# Shaping a minibinder against Bradyrhizobium glutamate 5-kinase

A tyrosine, part aromatic ring and part hydrogen-bonding group, sits in a loop at the edge of this site on Bradyrhizobium glutamate 5-kinase. Beside it lie helices bearing leucines and aspartates, and strands that mix hydrophobic and charged side chains. The binder has 75 residues and meets this surface with its second and third helices.

Target sequence: MLAEDLQGDIAELLDDPDYGRKVVLRREVPGTYDETTGATAPATQLSNTTRGLLLGYRDSLVDGTLIKRGDRKCILRVKGMTMSPQETDLLDVFDKTGKVITDTYTVVSFKTGELGGVPYLYTLQVRK

Starting binder: GLSEIEAELKALMKLVEEAMKQGVSPEEALGFVVEIFLKQVDKYAKSENGAEVIEELRKVFKELIKFIKKLKKKQ

Structure prediction before any mutation:
């Protein structure tokens, strides 16, 4: 209930085309080997389309250890997502039309905003 | 209470306005407000009266977001 309200607050911000960008969070899932047939199933892909706010890190925070030059922060709209982020996930960022991928990043780290075990916000550190 | 929340909102609005005058983008200001919101929700999430405080925090952050968008339009 309250977590859903918080999800809505973030969605209201990120659904504004002036601030949010269409993004796709995706992960490849390897196919399972079947001992009976001797075959490996094709890999599948998990993906969620949502919106994100892409930010740069301030130069004073770039220390060469945990945050590298060129890293981005992405605040994700959680409402309607079925996956939770993992390190090494891919993040496709689209242009303002939502039709063209301008960048693809790798998720380096993430933080989950949650209430009562229900996520309402993800903050990603992403890197090319 | 109410007076404490009003003082906090007023102070944050002033900080945001000054930051944007110094060249902080609306996107950066919004990101900052969201991060403060996340930390404050985390702080009160395990409190017995936390839901009431979090509802007031939602109002504060909605006002701050609205304020930042309004400042962008003036530029």
């Amino acid at each position: 209930m309250l977590a859903e309200d918080l999800q809505g607050d973030i969605a209201e911000l990120l659904d504004d085309p002036d601030y949010g960008r269409k993004v796709v969070l995706r992960r490849e899932v390897p196919g399972t080997y079947d001992e009976t047939t001797g075959a490996t199933a094709p890999a599948t892909q998990l993906s969620n389309t949502t919106r994100g706010l892409l930010l740069g890190y301030r130069d004073s925070l770039v220390d060469g250890t945990l945050i590298k030059r060129g890293d981005r922060k992405c605040i994700l709209r959680v409402k309607g997502m079925t996956m939770s982020p993992q390190e090494t996930d891919l993040l496709d960022v689209f242009d303002k039309t939502g039709k063209v991928i301008t960048d693809t990043y790798t998720v380096v780290s993430f933080k989950t905003g949650e209430l009562g075990g229900v996520p309402y916000l993800y903050t990603l550190q992403v890197r090319k | 209470g109410l007076s404490e929340i009003e003082a906090e909102l007023k102070a944050l609005m002033k900080l945001v306005e000054e930051a944007m005058k110094q060249g902080v983008s609306p996107e950066e200001a919004l990101g900052f407000v969201v991060e403060i919101f996340l930390k404050q929700v985390d702080k009160y999430a395990k409190s017995e009266n936390g839901a009431e405080v979090i509802e007031e925090l939602r109002k504060v952050f909605k006002e701050l977001i609205k304020f930042i968008k309004k400042l962008k339009k003036k530029q």

All structures here, and all verdicts on whether binding rises, falls or holds, are computed rather than measured. Mutations are always in the binder, and the partners they touch belong to the target.

## Round 1: p.Glu28Asp + p.Phe37Arg

In helix 2, Glu28 grazes target Leu55 and Arg58, while Phe37 rests on target Leu6. Under this variant, interaction is predicted to be strongly disfavoured. No reliable pose emerges. A charge against Leu6 is a plausible cause, though neither mutation is tested alone. The starting design remains the running best.

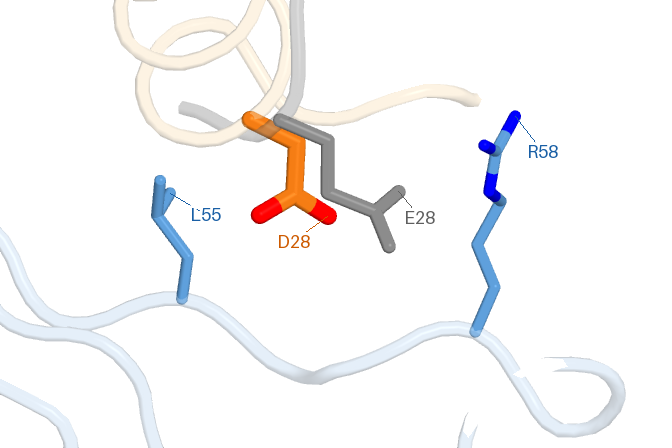
Position p.Glu28Asp is shown near target Leu55 and Arg58, with the old side chain gray, the new one orange and target residues blue. The close-ups each come from a single predicted structure, whose polar contacts are dashed; the text counts only contacts that most of the models share.

## Round 2: p.Ala45Lys + p.Lys72Ala

Ala45 in helix 2 only brushes target Leu115, and Lys72 in helix 3 lies against target Tyr19. Here the call is that predicted binding is up. Lys45 lies along Leu115, forms a salt bridge with target Glu114 and hydrogen-bonds to its backbone, which probably outweighs Ala72's fainter contact with Tyr19. This pair becomes the running best.

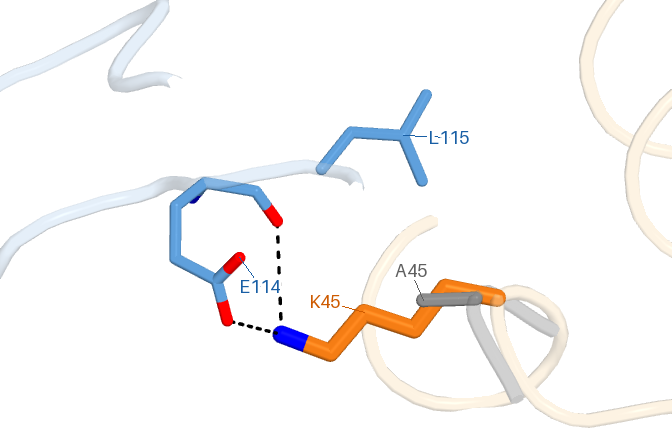
p.Ala45Lys beside target Glu114 and Leu115.

## Round 3: p.Glu27Val + p.Lys45Gln + p.Ile54Ser + p.Ala72Tyr

Glu27 touches target Tyr19 and Leu53, Lys45 engages Glu114, Ile54 meets Leu2, and Ala72 skims Tyr19. When these mutations are applied, contact should weaken sharply. Val27 keeps the same partners and Tyr72 finds none. Gln45 loses the salt bridge and polar Ser54 hardly reaches the target's leucines, so either may contribute. The set is discarded.

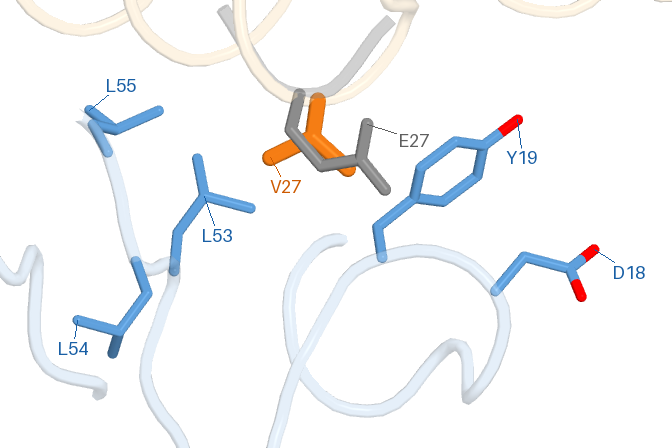
p.Glu27Val near target Tyr19 and Leu53.

## Round 4: p.Phe37Val + p.Leu38Gln + p.Ile54Ala + p.Lys69Asn

Phe37, Leu38 and Ile54 cover target Leu6, Leu121 and Leu2 respectively, while Lys69 pairs with Asp16 and leans on Tyr19. Interaction is predicted to be heavily disfavoured. Gln38 and Ala54 retain contact, but Val37 falls short of Leu6, and Asn69 trades the salt bridge for a hydrogen bond to Tyr19. Lost packing and charge pairing may both matter. Nothing is kept.

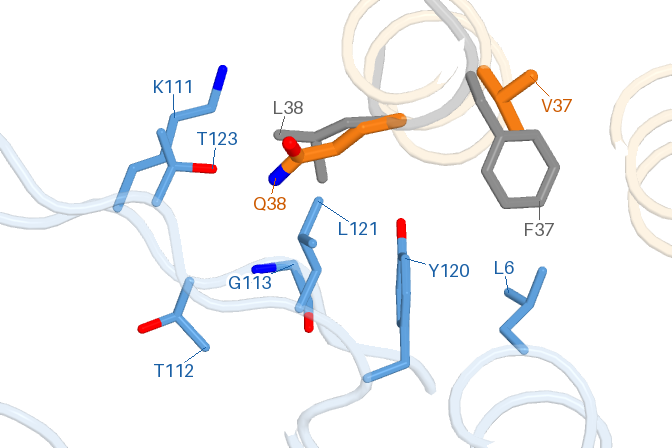
p.Leu38Gln and p.Phe37Val near target Leu6 and Leu121.

## Round 5: p.Lys45Asn + p.Ala51Ile + p.Arg58Ile + p.Lys69His

Binder Arg58, in helix 3, lies across target Leu6 and forms salt bridges with Asp5 and Asp9. Lys45 and Lys69 pair with Glu114 and Asp16, and Ala51 grazes Leu2. The computed call is that binding is far down. Ile51 adds little, and Ile58 reaches Leu2 and Leu6, but the salt bridges at 45, 58 and 69 vanish, probably at a cost. The running best stands.

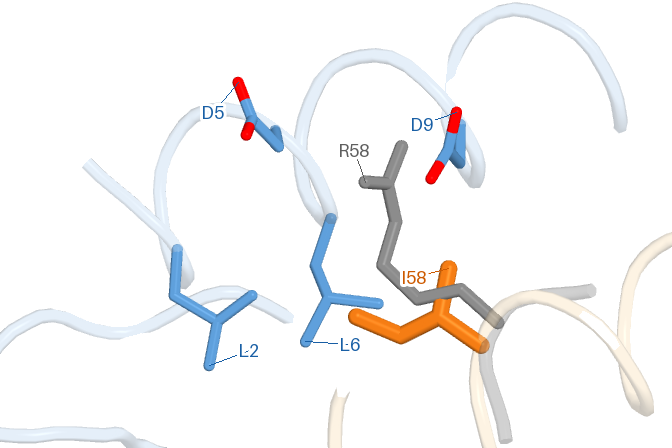
p.Arg58Ile facing target Leu2, Asp5, Leu6 and Asp9.

## Round 6: p.Lys45Ser + p.Arg58Ala + p.Ile65Val + p.Lys69Glu

The same basic residues, paired with target Glu114, Asp5, Asp9 and Asp16, change along with Ile65, which covers Leu13. Contact should weaken greatly. Val65 still meets Leu13, but those salt bridges disappear and the pose shifts, suggesting that they help position the binder. These mutations are dropped.

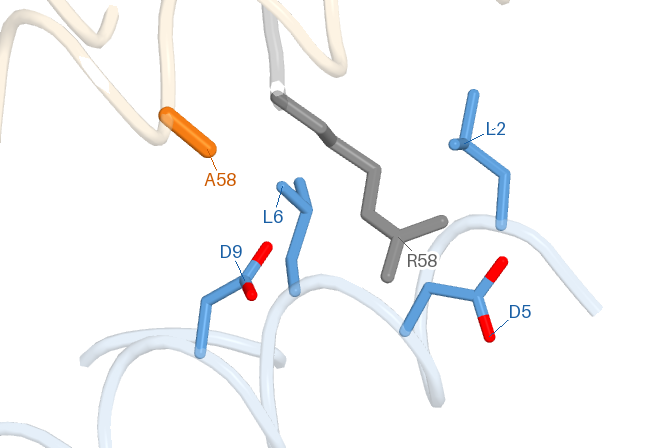
p.Arg58Ala opposite target Asp5, Leu6 and Asp9.

## Round 7: p.Met20Phe + p.Leu38Asp

Met20, in helix 1, has no stable partner, and Leu38 rests on target Leu121. Under this variant, predicted interaction is essentially unaffected. Phe20 stays clear of the target. Asp38 keeps Leu121, forms a salt bridge with Lys111 and hydrogen-bonds to Tyr120, while binder Lys45 loses its backbone bond. The new polar contacts may just repay the cost of shielding a carboxylate from water. The running best is unchanged.

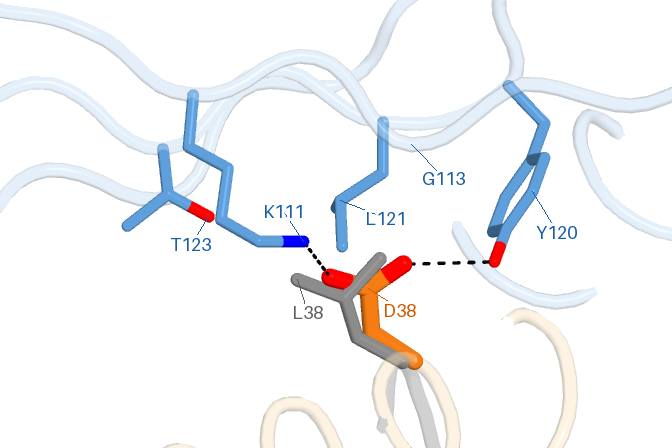
p.Leu38Asp among target Lys111, Tyr120 and Leu121.

## Round 8: p.Glu8Leu + p.Glu27Thr + p.Phe37Leu + p.Leu38Asp

Glu8 has no steady contact, Glu27 touches target Tyr19 and Leu53, Phe37 meets Leu6, and Leu38 meets Leu121. The call this time is that predicted binding is up. Leu8 remains off the interface, Thr27 keeps only Leu53, and Leu37 still covers Leu6. Asp38 repeats its polar contacts, and binder Glu28 gains target Leu55 and a hydrogen bond to the Gly56 backbone. Since Asp38 brought no gain in round 7, its companions probably contribute, perhaps by reseating helix 2. All four enter the running best.

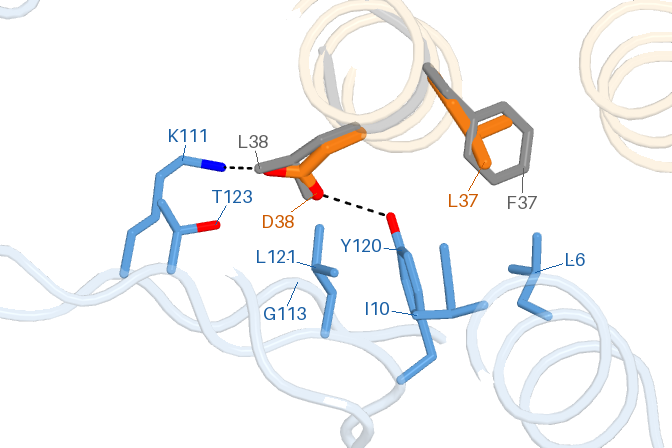
p.Leu38Asp and p.Phe37Leu near target Leu6, Lys111, Tyr120 and Leu121.

## Round 9: p.Glu35Asp + p.Lys62Arg

Glu35 pairs with target Lys73, and Lys62 with target Asp9. With these mutations, contact should persist much as before. The salt bridges survive, probably because the charges do, although binder Glu28 loses its new contacts. Neither mutation is adopted.

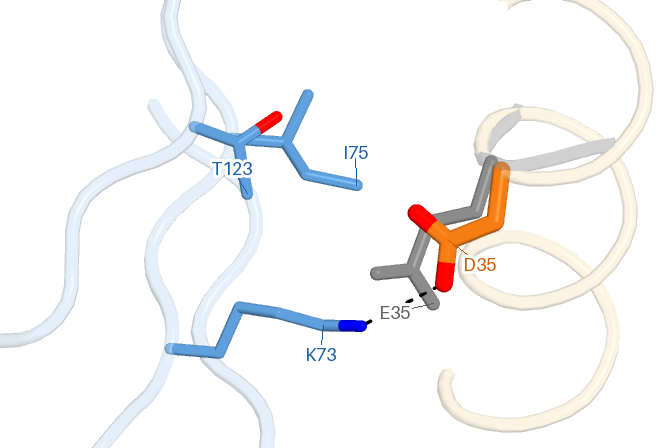
p.Glu35Asp beside target Lys73.

## Round 10: p.Ile54Val + p.Lys62Ala

Ile54 now spans target Leu2 and Leu115, and Lys62 pairs with Asp9. Predicted interaction is about the same. Val54 keeps only Leu2, Ala62 loses contact, and binder Lys45 regains its backbone bond. The Lys62 bridge seems dispensable, perhaps because binder Arg58 also serves Asp9. The running best stays.

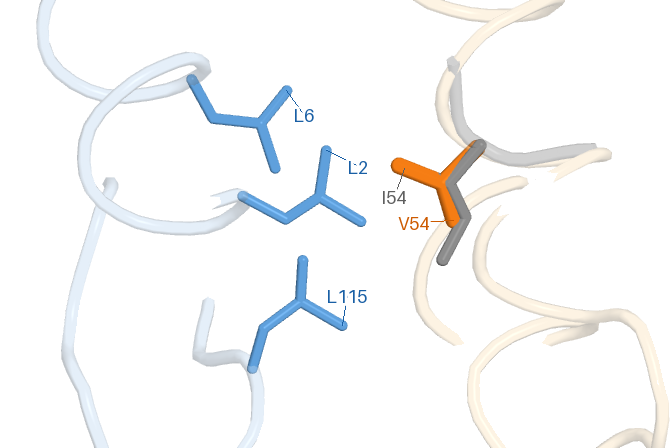
p.Ile54Val near target Leu2, Leu6 and Leu115.

## Round 11: p.Phe32Trp + p.Glu35Asp

Phe32 has no steady partner, while Glu35 engages target Lys73. The computed call is that binding is flat. Trp32 adds no contact, and Asp35 keeps the bridge, so either acid appears adequate. Binder Asp42 gains target Lys111 as Glu28 lets go. The pair is not retained.

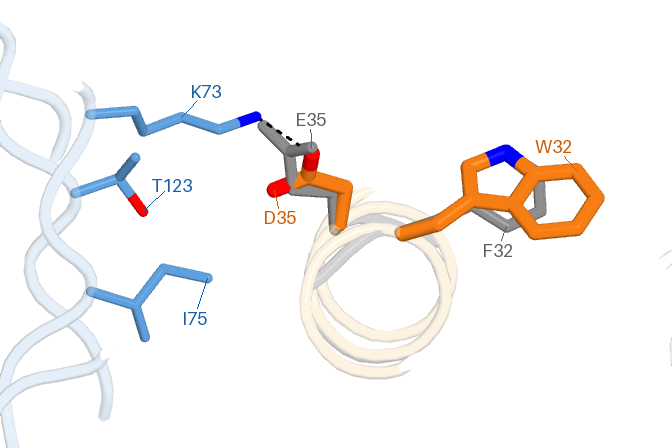
p.Glu35Asp and p.Phe32Trp, with target Lys73, Ile75 and Thr123.

## Round 12: p.Ile54Met + p.Glu55Tyr + p.Arg58Val + p.Phe61Ala

Along helix 3, Ile54 and Glu55 touch target Leu2, Arg58 bridges Asp5 and Asp9, and Phe61 covers Asp9 and Ile10. Contact should weaken markedly. Met54 keeps only Leu115, Tyr55 and Val58 meet target Met1, and Ala61 touches nothing steadily. The binder probably loses both charge pairing and hydrophobic cover on the target helix. The set is rejected.

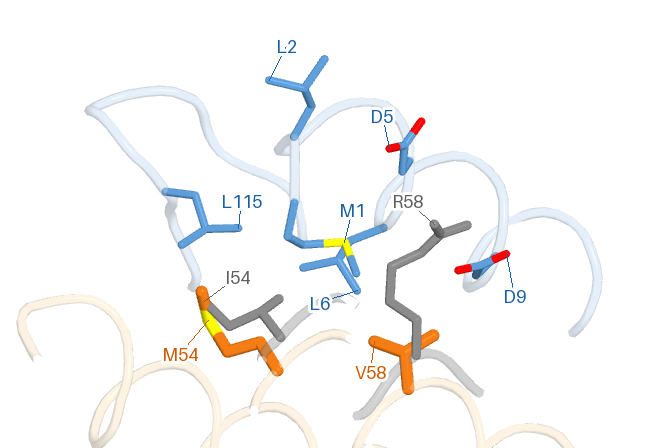
p.Arg58Val and p.Ile54Met near target Met1, Asp5, Asp9 and Leu115.

## Round 13: p.Glu55Asp + p.Arg58Leu

Binder Glu55 touches target Leu2 and lies near the like-charged Asp5, which pairs with binder Arg58, as does Asp9. Interaction is predicted to be strongly disfavoured. Leu58 keeps Leu6 but cannot form salt bridges, and Asp55 leaves Leu2 while staying near Asp5. Uncompensated negative charge is a likely reason. Neither mutation carries forward.

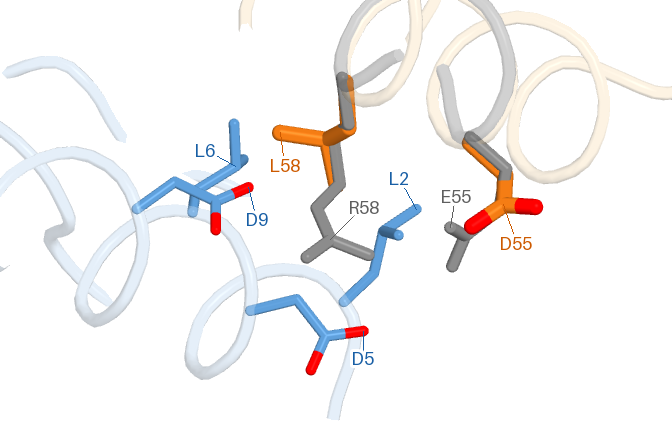
p.Arg58Leu and p.Glu55Asp opposite target Asp5, Leu6 and Asp9.

## Round 14: p.Phe32Trp + p.Glu48Pro + p.Ala51Val + p.Glu55Asn

Phe32 and the loop residue Glu48 lack steady partners. Ala51 skims target Leu2, and Glu55 touches it near Asp5. Here the call is that predicted binding is level. Trp32 grazes target Arg58, Pro48 stays clear, and Val51 settles on Leu2. Asn55 removes the like charge but loosens from Leu2, so small effects may cancel. The running best holds.

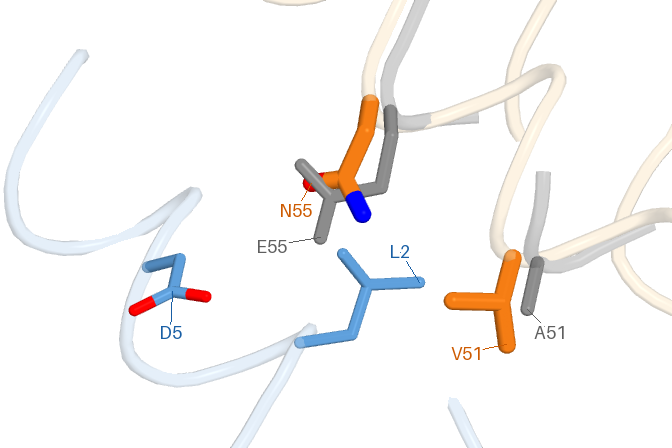
p.Glu55Asn and p.Ala51Val beside target Leu2 and Asp5.

## Round 15: p.Gly31Met + p.Glu35Asp + p.Asp38Ile + p.Arg58Leu

Gly31 lies lightly over target Leu53, Leu55 and Ile75. Glu35 pairs with Lys73, Asp38 with Lys111, and Arg58 with Asp5 and Asp9. Contact should weaken substantially. Met31 presses against the strands and Asp35 keeps its bridge, but Ile38 and Leu58 offer only nonpolar contact. The added packing apparently cannot replace the lost polar bonds. None is kept.

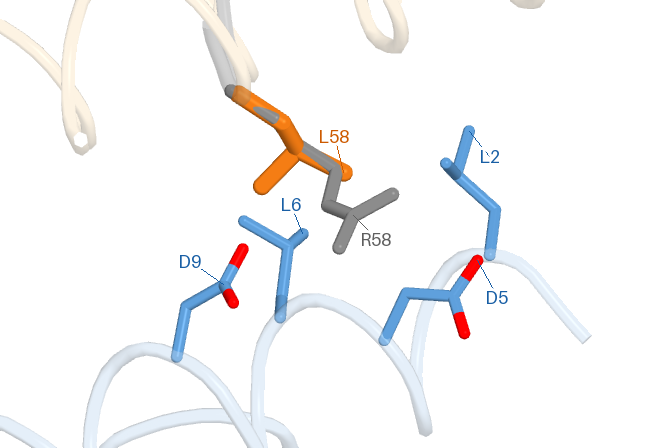
p.Arg58Leu near target Asp5, Leu6 and Asp9.

## Round 16: p.Leu30Val + p.Leu37Phe + p.Arg58Asn + p.Lys69Asp

Leu30 touches target Leu13 and Tyr19, Leu37 meets Leu6, and Arg58 and Lys69 pair with the target's aspartates. Predicted interaction is heavily disfavoured. Val30 and Phe37 keep their partners. Asn58 hydrogen-bonds to Asp9 and Asp69 to Tyr19, but these seem poor substitutes for salt bridges, and Asp69 sits near the like-charged target Asp18. The set is discarded.

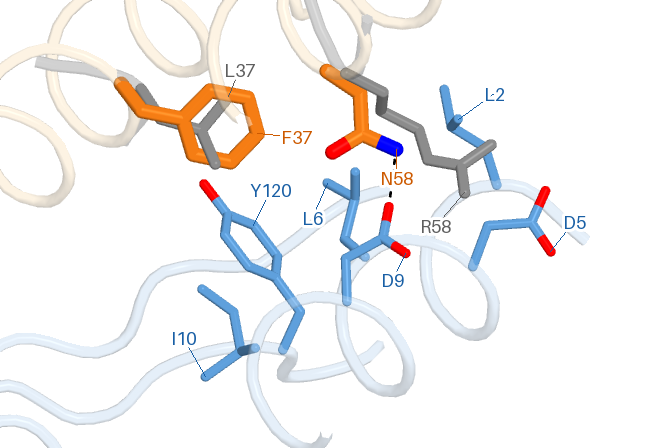
p.Arg58Asn and p.Leu37Phe near target Asp5, Leu6 and Asp9.

## What this target wants

The overall best comes from round 8 and is predicted to bind far better than the start, with a confidently modelled interface. It carries p.Glu8Leu + p.Glu27Thr + p.Phe37Leu + p.Leu38Asp + p.Ala45Lys + p.Lys72Ala.

Final binder: GLSEIEALLKALMKLVEEAMKQGVSPTEALGFVVEILDKQVDKYKKSENGAEVIEELRKVFKELIKFIKKLAKKQ

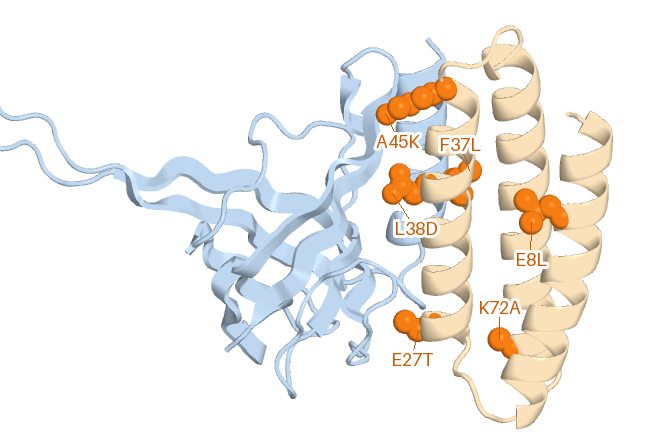
The final complex, with the target pale blue, the binder pale orange and side chains that differ from the start as orange spheres.

The predictions favour a hydrophobic centre, with binder Leu30, Val34, Leu37, Val41, Ile54, Phe61 and Ile65 covering the target's nonpolar helix and strand faces. Leucine or phenylalanine suits position 37, and isoleucine or valine suits 54.

Around that centre, they favour complementary charges. Binder Arg58 serves target Asp5 and Asp9, and Lys69 serves Asp16. Every variant replacing either fares far worse, though always alongside other mutations. Lysine is also preferred at 45, although only its Leu115 contact survives in the final model. An acid at 35 matches target Lys73, and Asp38 fits Lys111 and Tyr120, while positions 55 and 62 appear more tolerant.

The models argue against a charge or a short side chain at 37, a neutral residue at 58, and an acid at 69.